Scientist: The binder covers a mostly helical surface, rich in basic side chains, on an ArsR family transcriptional regulator from Lactobacillaceae.

The target sequence is: MEKERTLAAFAAVMPAFAIFQDARRQQLMTELCCKEELTVNELTATTSLSRPAVSHHLKLMLDAGVIKVRQVGVERRYSPNLAPVIAQLKELTTALES

The starting antibody Fv is: VH: QVQLKQSDAELVKPGASVKISCKASGYTFTDATDHWVKQKPEQGLDWIGYILPLIDNTKYNEKFKDKVTLTADKSSSTASMHLNSLTSEDSAVYFCKREFDEFTYWGQGTTLTVSS VL: DILMTQSHKFMSTSVGDRVSITCKASQDIDIDLAWYQQKPGRSPKVLIYSASNRHTGVPDRFTGSGSGTDFTLTISNVQSEDLTDYFCQQDLEPRLTFGVGTKLELK

In silico complex, binder last:
């Protein structure tokens, strides 16, 4: 096991872990995975959170790169961006097994 | 209620550097966004940038990227702004603004005076 | 950047009057707009979030309205303590932008 590679693999995935420690963000991600693309209003309807609270959590998730957003006319539509996270998890698994 | 306390007013010479701090007291959320805002006398508010301590990510207004460095210490709930190479144009009141959920909190402001 | 424009820097009114302060965004921001009050020497105080929702403790004489690009803060039955500065902030993007403010003065 190469220590520098393992530490780098942990560091790469840590933002996703920090984001998903919160159950509300887990729930938002689960909705996005099920429905592919949702607006802030549609996501708010799936939770007990206010629209500003949902918007705040979406901004955190965007900043961490675990979701993406697309402008469609006047609407902003959010979707999962999990391929990078999955690649990071696979790299961490490989580093730990070596 | 969350309260944000900023460091005391500063009087400094041109060319110097300064650190302005912003510390939360009471309960605070670790995944808040910490913004910094500049206000010159009789002028509007000018956004400097933010730091997201949860993942140590920062974004800067391009206008300030070479002037300002933002840091945060999660264990003390303290955000800091470092301003370098000070000139008289940097004289202003600087605010920290913390956001979480629907809640917005402002520090009391820190007056920076750069005088020869 | 999303530019926020308040066309009137100053507005004159009297105690008891009704006054409306406007804010225009350079692009559609849906309802992602906040209104602030700022007294001299003080930090801003949030009045309205999401264009029309009063923040806790804000008197009901403060009303926010609008969506898209055009927004209005209305103060009914103006009180003497309301004679200060008001500005808008877009809340769509994390890169915050602010209106320059409107100062409400005694006629």
């Amino acid at each position: 096991m190469e220590k520098e590679r393992t530490l780098a693999a942990f560091a790469a995935v840590m933002p996703a872990f920090a984001i998903f420690q919160d159950a509300r963000r887990q729930q938002l991600m689960t909705e996005l995975c099920c429905k592919e693309e949702l607006t802030v209003n549609e996501l708010t309807a799936t939770t007990s959170l206010s629209r500003p609270a949902v918007s705040h959590h979406l901004k955190l998730m965007l900043d961490a790169g675990v979701i993406k957003v697309r402008q469609v006319g006047v609407e902003r539509r959010y979707s999962p961006n999990l391929a990078p996270v999955i690649a990071q998890l696979k790299e961490l698994t490989t580093a730990l097994e070596s | 209620q969350v309260q944000l306390k900023q460091s005391d007013a500063e009087l400094v010479k041109p060319g110097a550097s300064v650190k302005i701090s912003c510390k939360a007291s009471g309960y605070t959320f670790t995944d808040a966004t910490d913004h910094w805002v500049k206000q010159k006398p009789e002028q509007g508010l000018d956004w400097i940038g933010y730091i997201l301590p949860l993942i140590d990510n920062t974004k800067y207004n391009e206008k300030f990227k070479d002037k300002v460095t933002l840091t945060a210490d999660k264990s003390s709930s303290t955000a800091s702004m470092h301003l370098n190479s000070l000139t008289s144009e940097d004289s202003a009141v600087y605010f920290c603004k913390r956001e979480f959920d629907e809640f917005t909190y402002w520090g009391q402001g820190t007056t920076l005076t750069v005088s020869s | 950047d999303i530019l926020m424009t308040q066309s009137h820097k100053f507005m004159s009114t009297s105690v008891g009057d009704r006054v409306s302060i406007t804010c225009k965004a350079s692009q559609d921001i849906d309802i992602d707009l906040a209104w602030y009050q700022q007294k001299p020497g003080r930090s801003p105080k949030v009045l309205i979030y999401s264009a029309s929702n009063r923040h806790t403790g804000v008197p009901d004489r403060f009303t926010g309205s609008g969506s898209g690009t055009d927004f209005t803060l209305t103060i009914s039955n103006v009180q003497s303590e309301d004679l200060t500065d008001y500005f808008c902030q877009q809340d769509l993007e994390p890169r915050l932008t602010f209106g320059v403010g409107t100062k409400l003065e005694l006629k």

How should I read the results?

Colleague: The structures are computed, and each change in binding reflects how a prediction model rates that variant's interface, with nothing measured. Residues are numbered sequentially along each chain, not by an antibody scheme.

Scientist: What does heavy-chain Glu102Val do in CDR-H3?

Colleague: Predicted binding is weaker. Glu102 hydrogen-bonds to target Ser50 and rests against Pro52, whereas the valine variant has no reliable placement on the target. Valine's side chain cannot hydrogen-bond, which may be the cost.

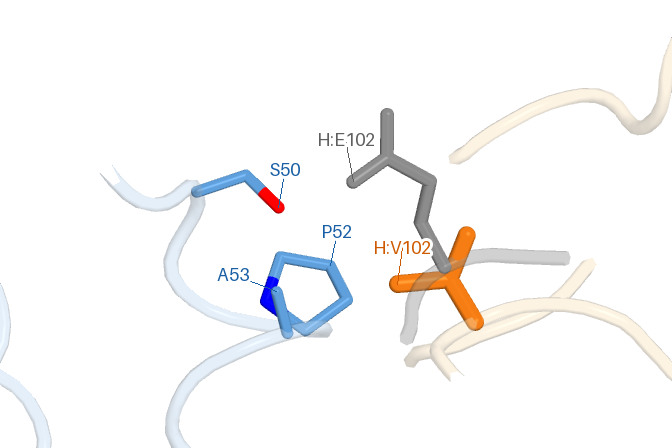
Heavy-chain Glu102Val is shown with the old side chain in gray, the new one in orange, and target Ser50, Pro52 and Ala53 in blue. Dashes in these pictures mark polar contacts in a single prediction; the description keeps to bonds found in a majority of the models.

Scientist: And light-chain Asp91Val, in CDR-L3?

Colleague: It ranks lower. Asp91 meets target Lys59 through a salt bridge and a backbone hydrogen bond. With valine the binding arrangement is uncertain, but a branched, nonpolar side chain may suit this polar spot poorly.

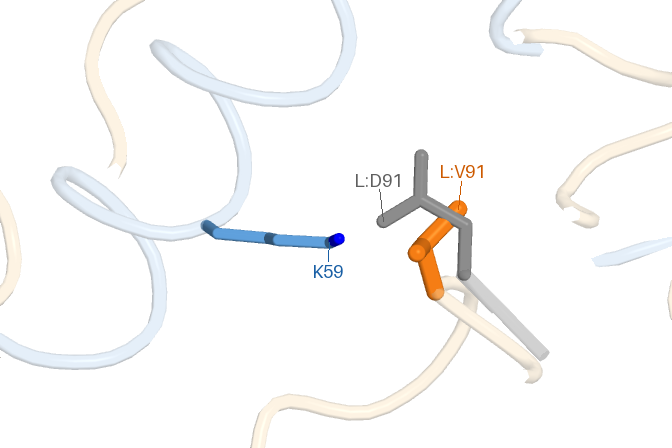
Light-chain Asp91Val appears beside target Lys59.

Scientist: How does heavy-chain Leu52Tyr fare in CDR-H2?

Colleague: Predicted affinity falls sharply. Leu52 nestles against target Leu60 and Asp63, and with tyrosine the model cannot settle on a complex. The larger, rigid ring probably does not fit the space leucine fills.

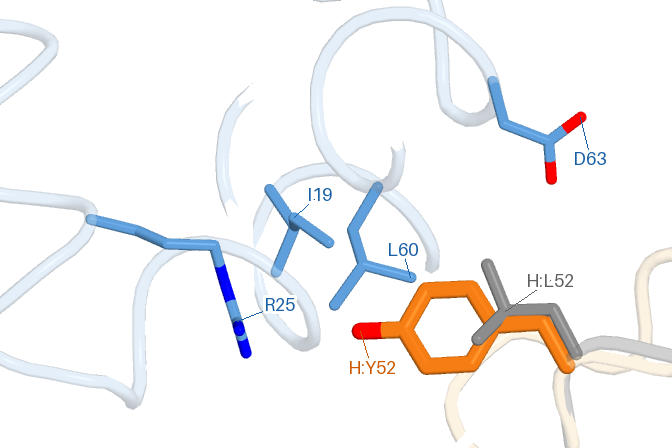
Heavy-chain Leu52Tyr is drawn with target Ile19, Arg25, Leu60 and Asp63.

Scientist: What about light-chain Leu92Gln, in CDR-L3?

Colleague: Computed binding is essentially unchanged, so the starting design stays. Both side chains lie against target Arg76, suggesting that this contact does not need a strictly hydrophobic residue.

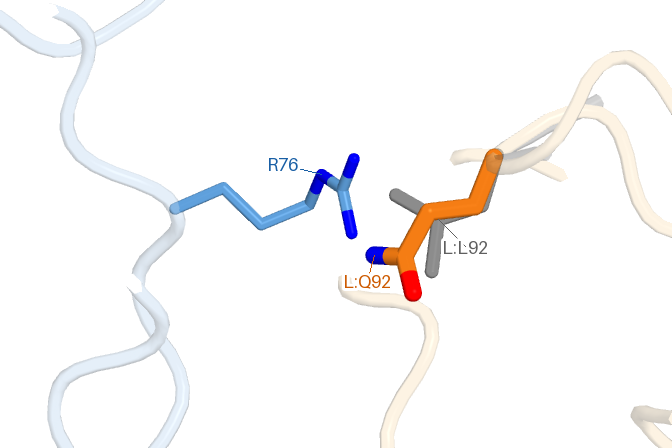
Light-chain Leu92Gln sits next to target Arg76.

Scientist: What happens with heavy-chain Asp101Lys, in CDR-H3?

Colleague: It is far less likely to bind, by the model. Asp101 forms a salt bridge with target Arg24, hydrogen-bonds to His57 and touches Ala53. The variant cannot be placed with confidence, plausibly because lysine brings a positive charge toward the arginine.

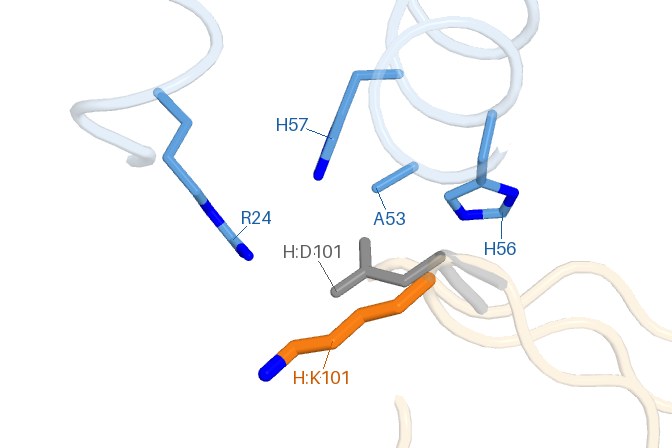
Heavy-chain Asp101Lys is laid onto the earlier design's pose, near target Arg24, Ala53, His56 and His57.

Scientist: And heavy-chain Leu54Ala, in CDR-H2?

Colleague: Computed binding goes down. Leu54 covers target Ala18, and the shortened variant has no dependable pose. A lone methyl group probably cannot reach far enough to keep that nonpolar contact.

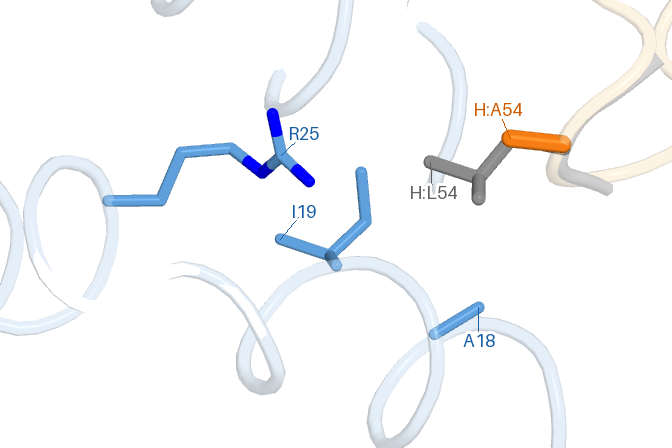
Heavy-chain Leu54Ala is overlaid on the earlier pose, with target Ala18, Ile19 and Arg25.

Scientist: What comes of heavy-chain Lys59His, in the same loop?

Colleague: Predicted affinity rises, making this the best design so far. The lysine only grazes target Asp63, while histidine lies against it and makes a hydrogen bond. Heavy-chain Asn57 also trades its packing on Asp63 for a hydrogen bond to that residue's backbone. A compact ring seems to serve this aspartate better than a long, flexible chain, despite lysine's complementary charge.

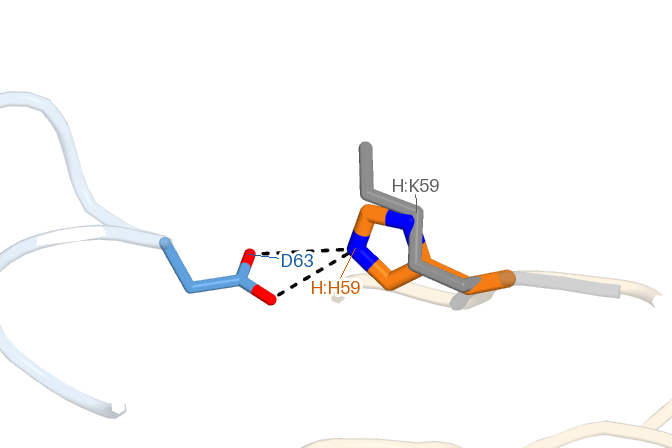
Heavy-chain Lys59His is shown with target Asp63.

Scientist: With that histidine carried forward, what does light-chain Asp32Leu do in CDR-L1?

Colleague: This round ranks below the best design so far. Asp32 forms a salt bridge with target Arg51. With leucine the binder adopts a different pose, and the new side chain meets target Ala53 and His56 instead. That suggests the charge pair helps position the binder.

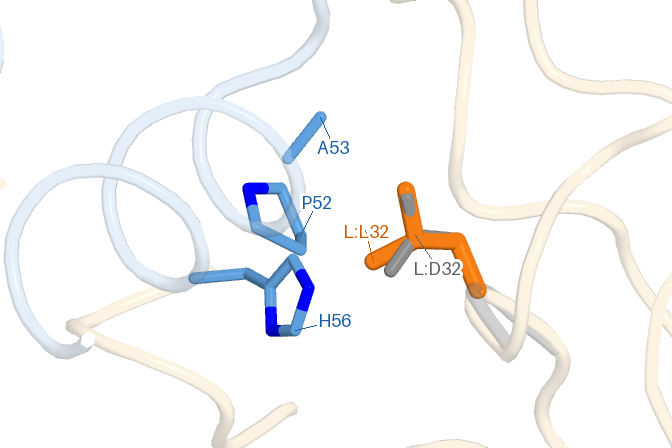
Light-chain Asp32Leu is shown with the old binder laid onto the new pose, near target Pro52, Ala53 and His56.

Scientist: How about heavy-chain Glu102Leu?

Colleague: Predicted binding is much weaker. Glutamate's contacts with target Ser50 and Pro52 give way to an uncertain complex. Since valine also ranks lower here, nonpolar bulk appears a poor substitute for a group that can hydrogen-bond to the serine.

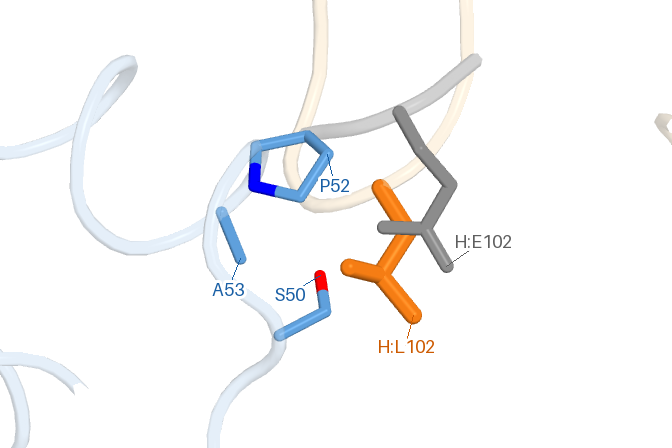
Heavy-chain Glu102Leu appears with target Ser50, Pro52 and Ala53.

Scientist: And heavy-chain Leu54Arg?

Colleague: Computed binding drops steeply, and no trustworthy pose emerges. A long, charged side chain replaces the leucine on target Ala18, in a region that already holds target Arg25. Taken with the alanine result, this points to a preference for a medium-sized hydrophobic residue.

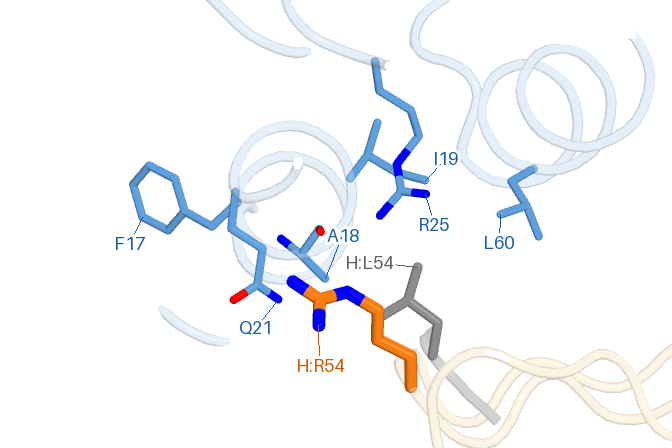
Heavy-chain Leu54Arg is laid onto the earlier pose, among target Phe17, Ala18, Ile19, Gln21, Arg25 and Leu60.

Scientist: What does heavy-chain Phe100Asp do in CDR-H3?

Colleague: It ranks about level and is not kept. Either residue only brushes target His56. Meanwhile heavy-chain Asp101 gains contact with His56, and heavy-chain Glu102 loses its packing on target Pro52. The aromatic ring seems to contribute little here.

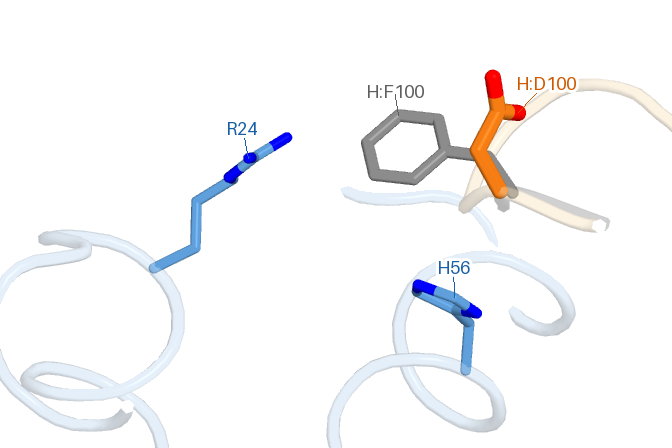
Heavy-chain Phe100Asp is drawn beside target Arg24 and His56.

Scientist: And next door, heavy-chain Asp101Glu?

Colleague: The variant is more likely to bind, by the model, and becomes the best design so far. In the design carrying heavy-chain His59, Asp101 merely rests on target Ala53, without its starting polar contacts. Glutamate keeps that contact, restores the salt bridge to Arg24, and both touches and hydrogen-bonds to His57. Its extra methylene probably puts the charge within easier reach. The gain comes although light-chain Asp91 loses its salt bridge to target Lys59.

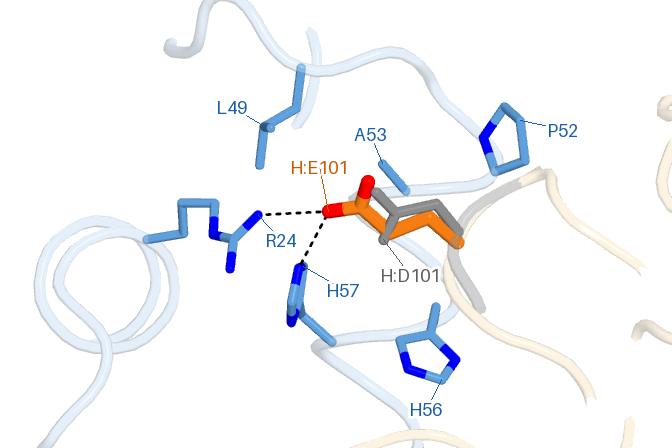
Heavy-chain Asp101Glu is shown with target Arg24, Leu49, Pro52, Ala53, His56 and His57.

Scientist: With the glutamate in place, what about heavy-chain Phe100Tyr?

Colleague: Predicted affinity holds steady, so phenylalanine stays. In this design it lies against target His56 and His57. Tyrosine keeps the His56 contact, gives up His57 and hydrogen-bonds to Arg24, an exchange that apparently evens out.

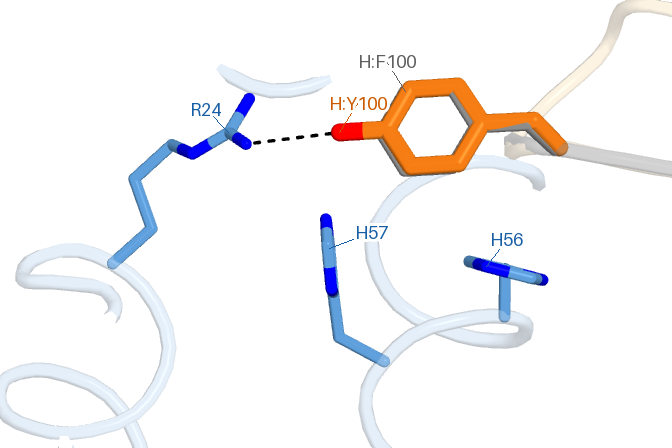
Heavy-chain Phe100Tyr appears with target Arg24, His56 and His57.

Scientist: How does heavy-chain Asp31Asn fare in CDR-H1?

Colleague: It ranks far lower. Asp31 has a salt bridge to target Arg25 and a backbone hydrogen bond with His56, though it also sits near the like-charged Asp22. Asparagine keeps the shape and removes the charge, and the model no longer places the binder confidently. The attraction to Arg25 seems to outweigh any repulsion from Asp22.

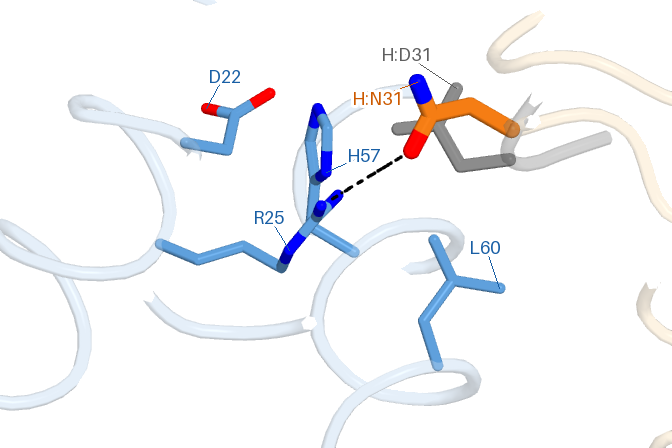
Heavy-chain Asp31Asn is drawn with target Asp22, Arg25, His57 and Leu60.

Scientist: What is the effect of light-chain Asp28Tyr, in CDR-L1?

Colleague: Computed binding goes up, and this is now the best design so far. Both residues contact target Val74, but an aromatic ring is probably a better partner for valine than a carboxylate is. The salt bridge between light-chain Asp91 and target Lys59 also returns.

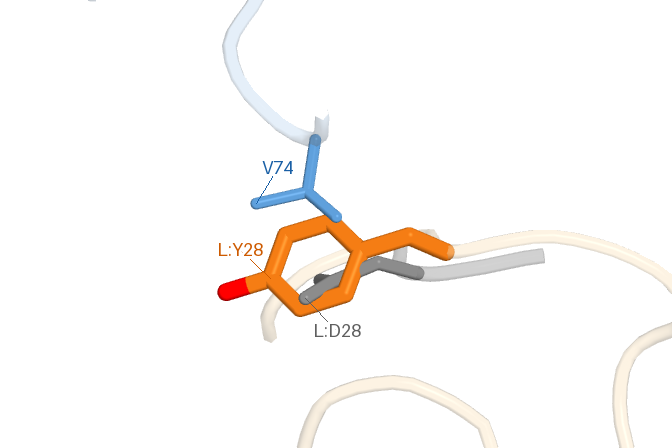
Light-chain Asp28Tyr sits beside target Val74.

Scientist: Keeping that tyrosine, what does light-chain Leu92Ile do?

Colleague: Predicted binding is about the same, and leucine stays. Isoleucine leans on target Arg76 as leucine does, while the salt bridge from light-chain Asp91 to target Lys59 drops out. As with glutamine, the position looks tolerant.

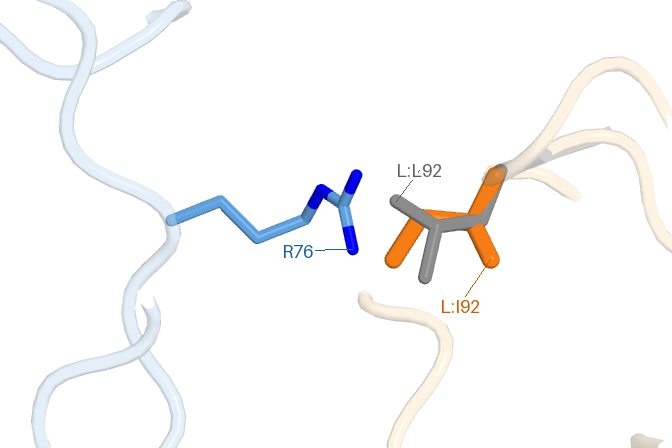
Light-chain Leu92Ile is shown against target Arg76.

Scientist: And light-chain Asp91Glu?

Colleague: The ranking hardly moves, so it is not adopted. Glutamate retains the backbone hydrogen bond with target Lys59 but loses the salt bridge, which suggests that charge pair adds little.

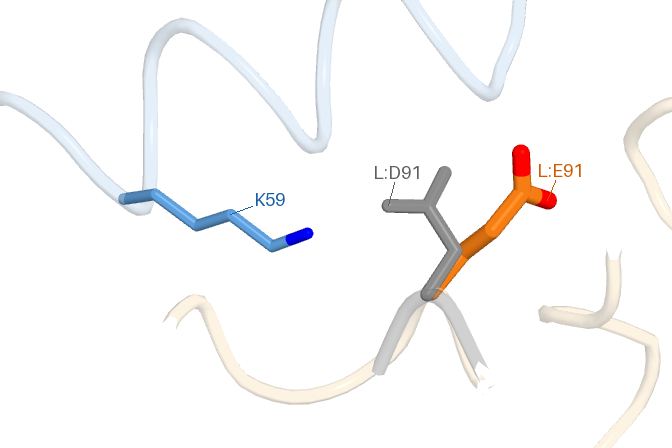
Light-chain Asp91Glu appears with target Lys59.

Scientist: What about light-chain Asp91Ser?

Colleague: Computed binding again stays level, and aspartate remains. Serine also keeps the backbone hydrogen bond with target Lys59, with no charge at all. Lost charge is therefore unlikely to explain the earlier valine result. Valine's branching or nonpolar character fits better, though it is assessed in a different background.

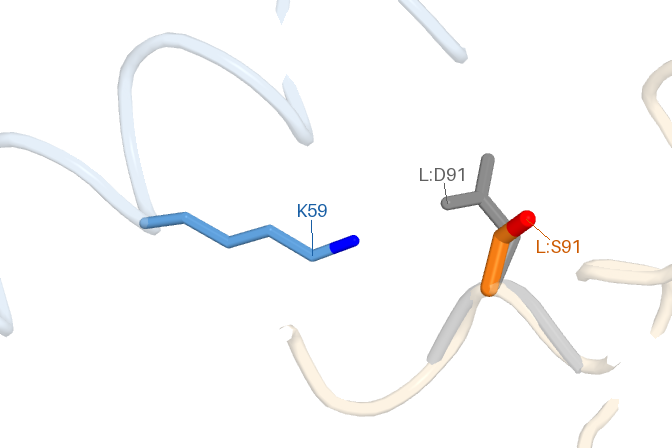
Light-chain Asp91Ser is drawn next to target Lys59.

Scientist: Which design is best overall?

Colleague: The one with heavy-chain Lys59His + heavy-chain Asp101Glu + light-chain Asp28Tyr. It ranks far above the start and has a confidently predicted interface, though whether it really binds is unknown.

Its sequence is: VH: QVQLKQSDAELVKPGASVKISCKASGYTFTDATDHWVKQKPEQGLDWIGYILPLIDNTHYNEKFKDKVTLTADKSSSTASMHLNSLTSEDSAVYFCKREFEEFTYWGQGTTLTVSS VL: DILMTQSHKFMSTSVGDRVSITCKASQYIDIDLAWYQQKPGRSPKVLIYSASNRHTGVPDRFTGSGSGTDFTLTISNVQSEDLTDYFCQQDLEPRLTFGVGTKLELK

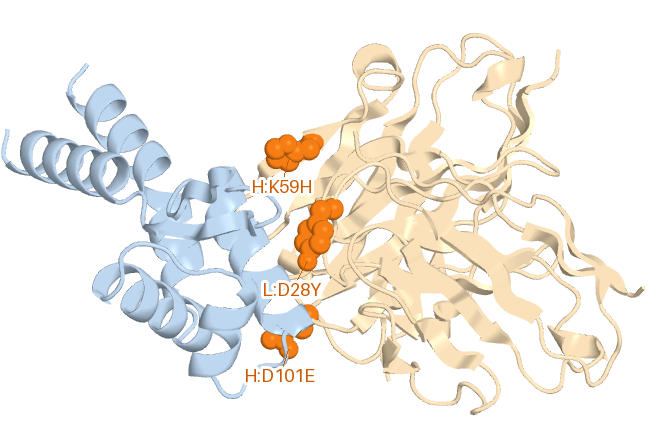
The whole final complex is shown with the target in pale blue, the binder in pale orange, and side chains that differ from the start as orange spheres.

Scientist: So what does this target want from a binder?

Colleague: The predictions favor acidic side chains facing its arginines: heavy-chain Asp31 at Arg25, heavy-chain Glu101 at Arg24, and light-chain Asp32 at Arg51. Light-chain Asp30 and Glu93 also pair with target Arg51 and Arg76, respectively, though neither is tested by replacement.

They also favor hydrogen-bonding partners, with heavy-chain Glu102 at target Ser50 and heavy-chain His59 joining Tyr50 and Asn57 around target Asp63. Nonpolar spots suit well-sized packing residues: leucines at heavy-chain 52 and 54 against target Leu60 and Ala18, and light-chain Tyr28 against target Val74. Heavy-chain 100 and light-chain 92 allow some variety, as does light-chain 91 among the polar residues tried.

By the model, the things to avoid are removing or reversing the charges at heavy-chain 31 and 101 or light-chain 32, nonpolar residues at heavy-chain 102, and valine at light-chain 91. The same goes for a bulky ring at heavy-chain 52 and a very small or positively charged side chain at heavy-chain 54.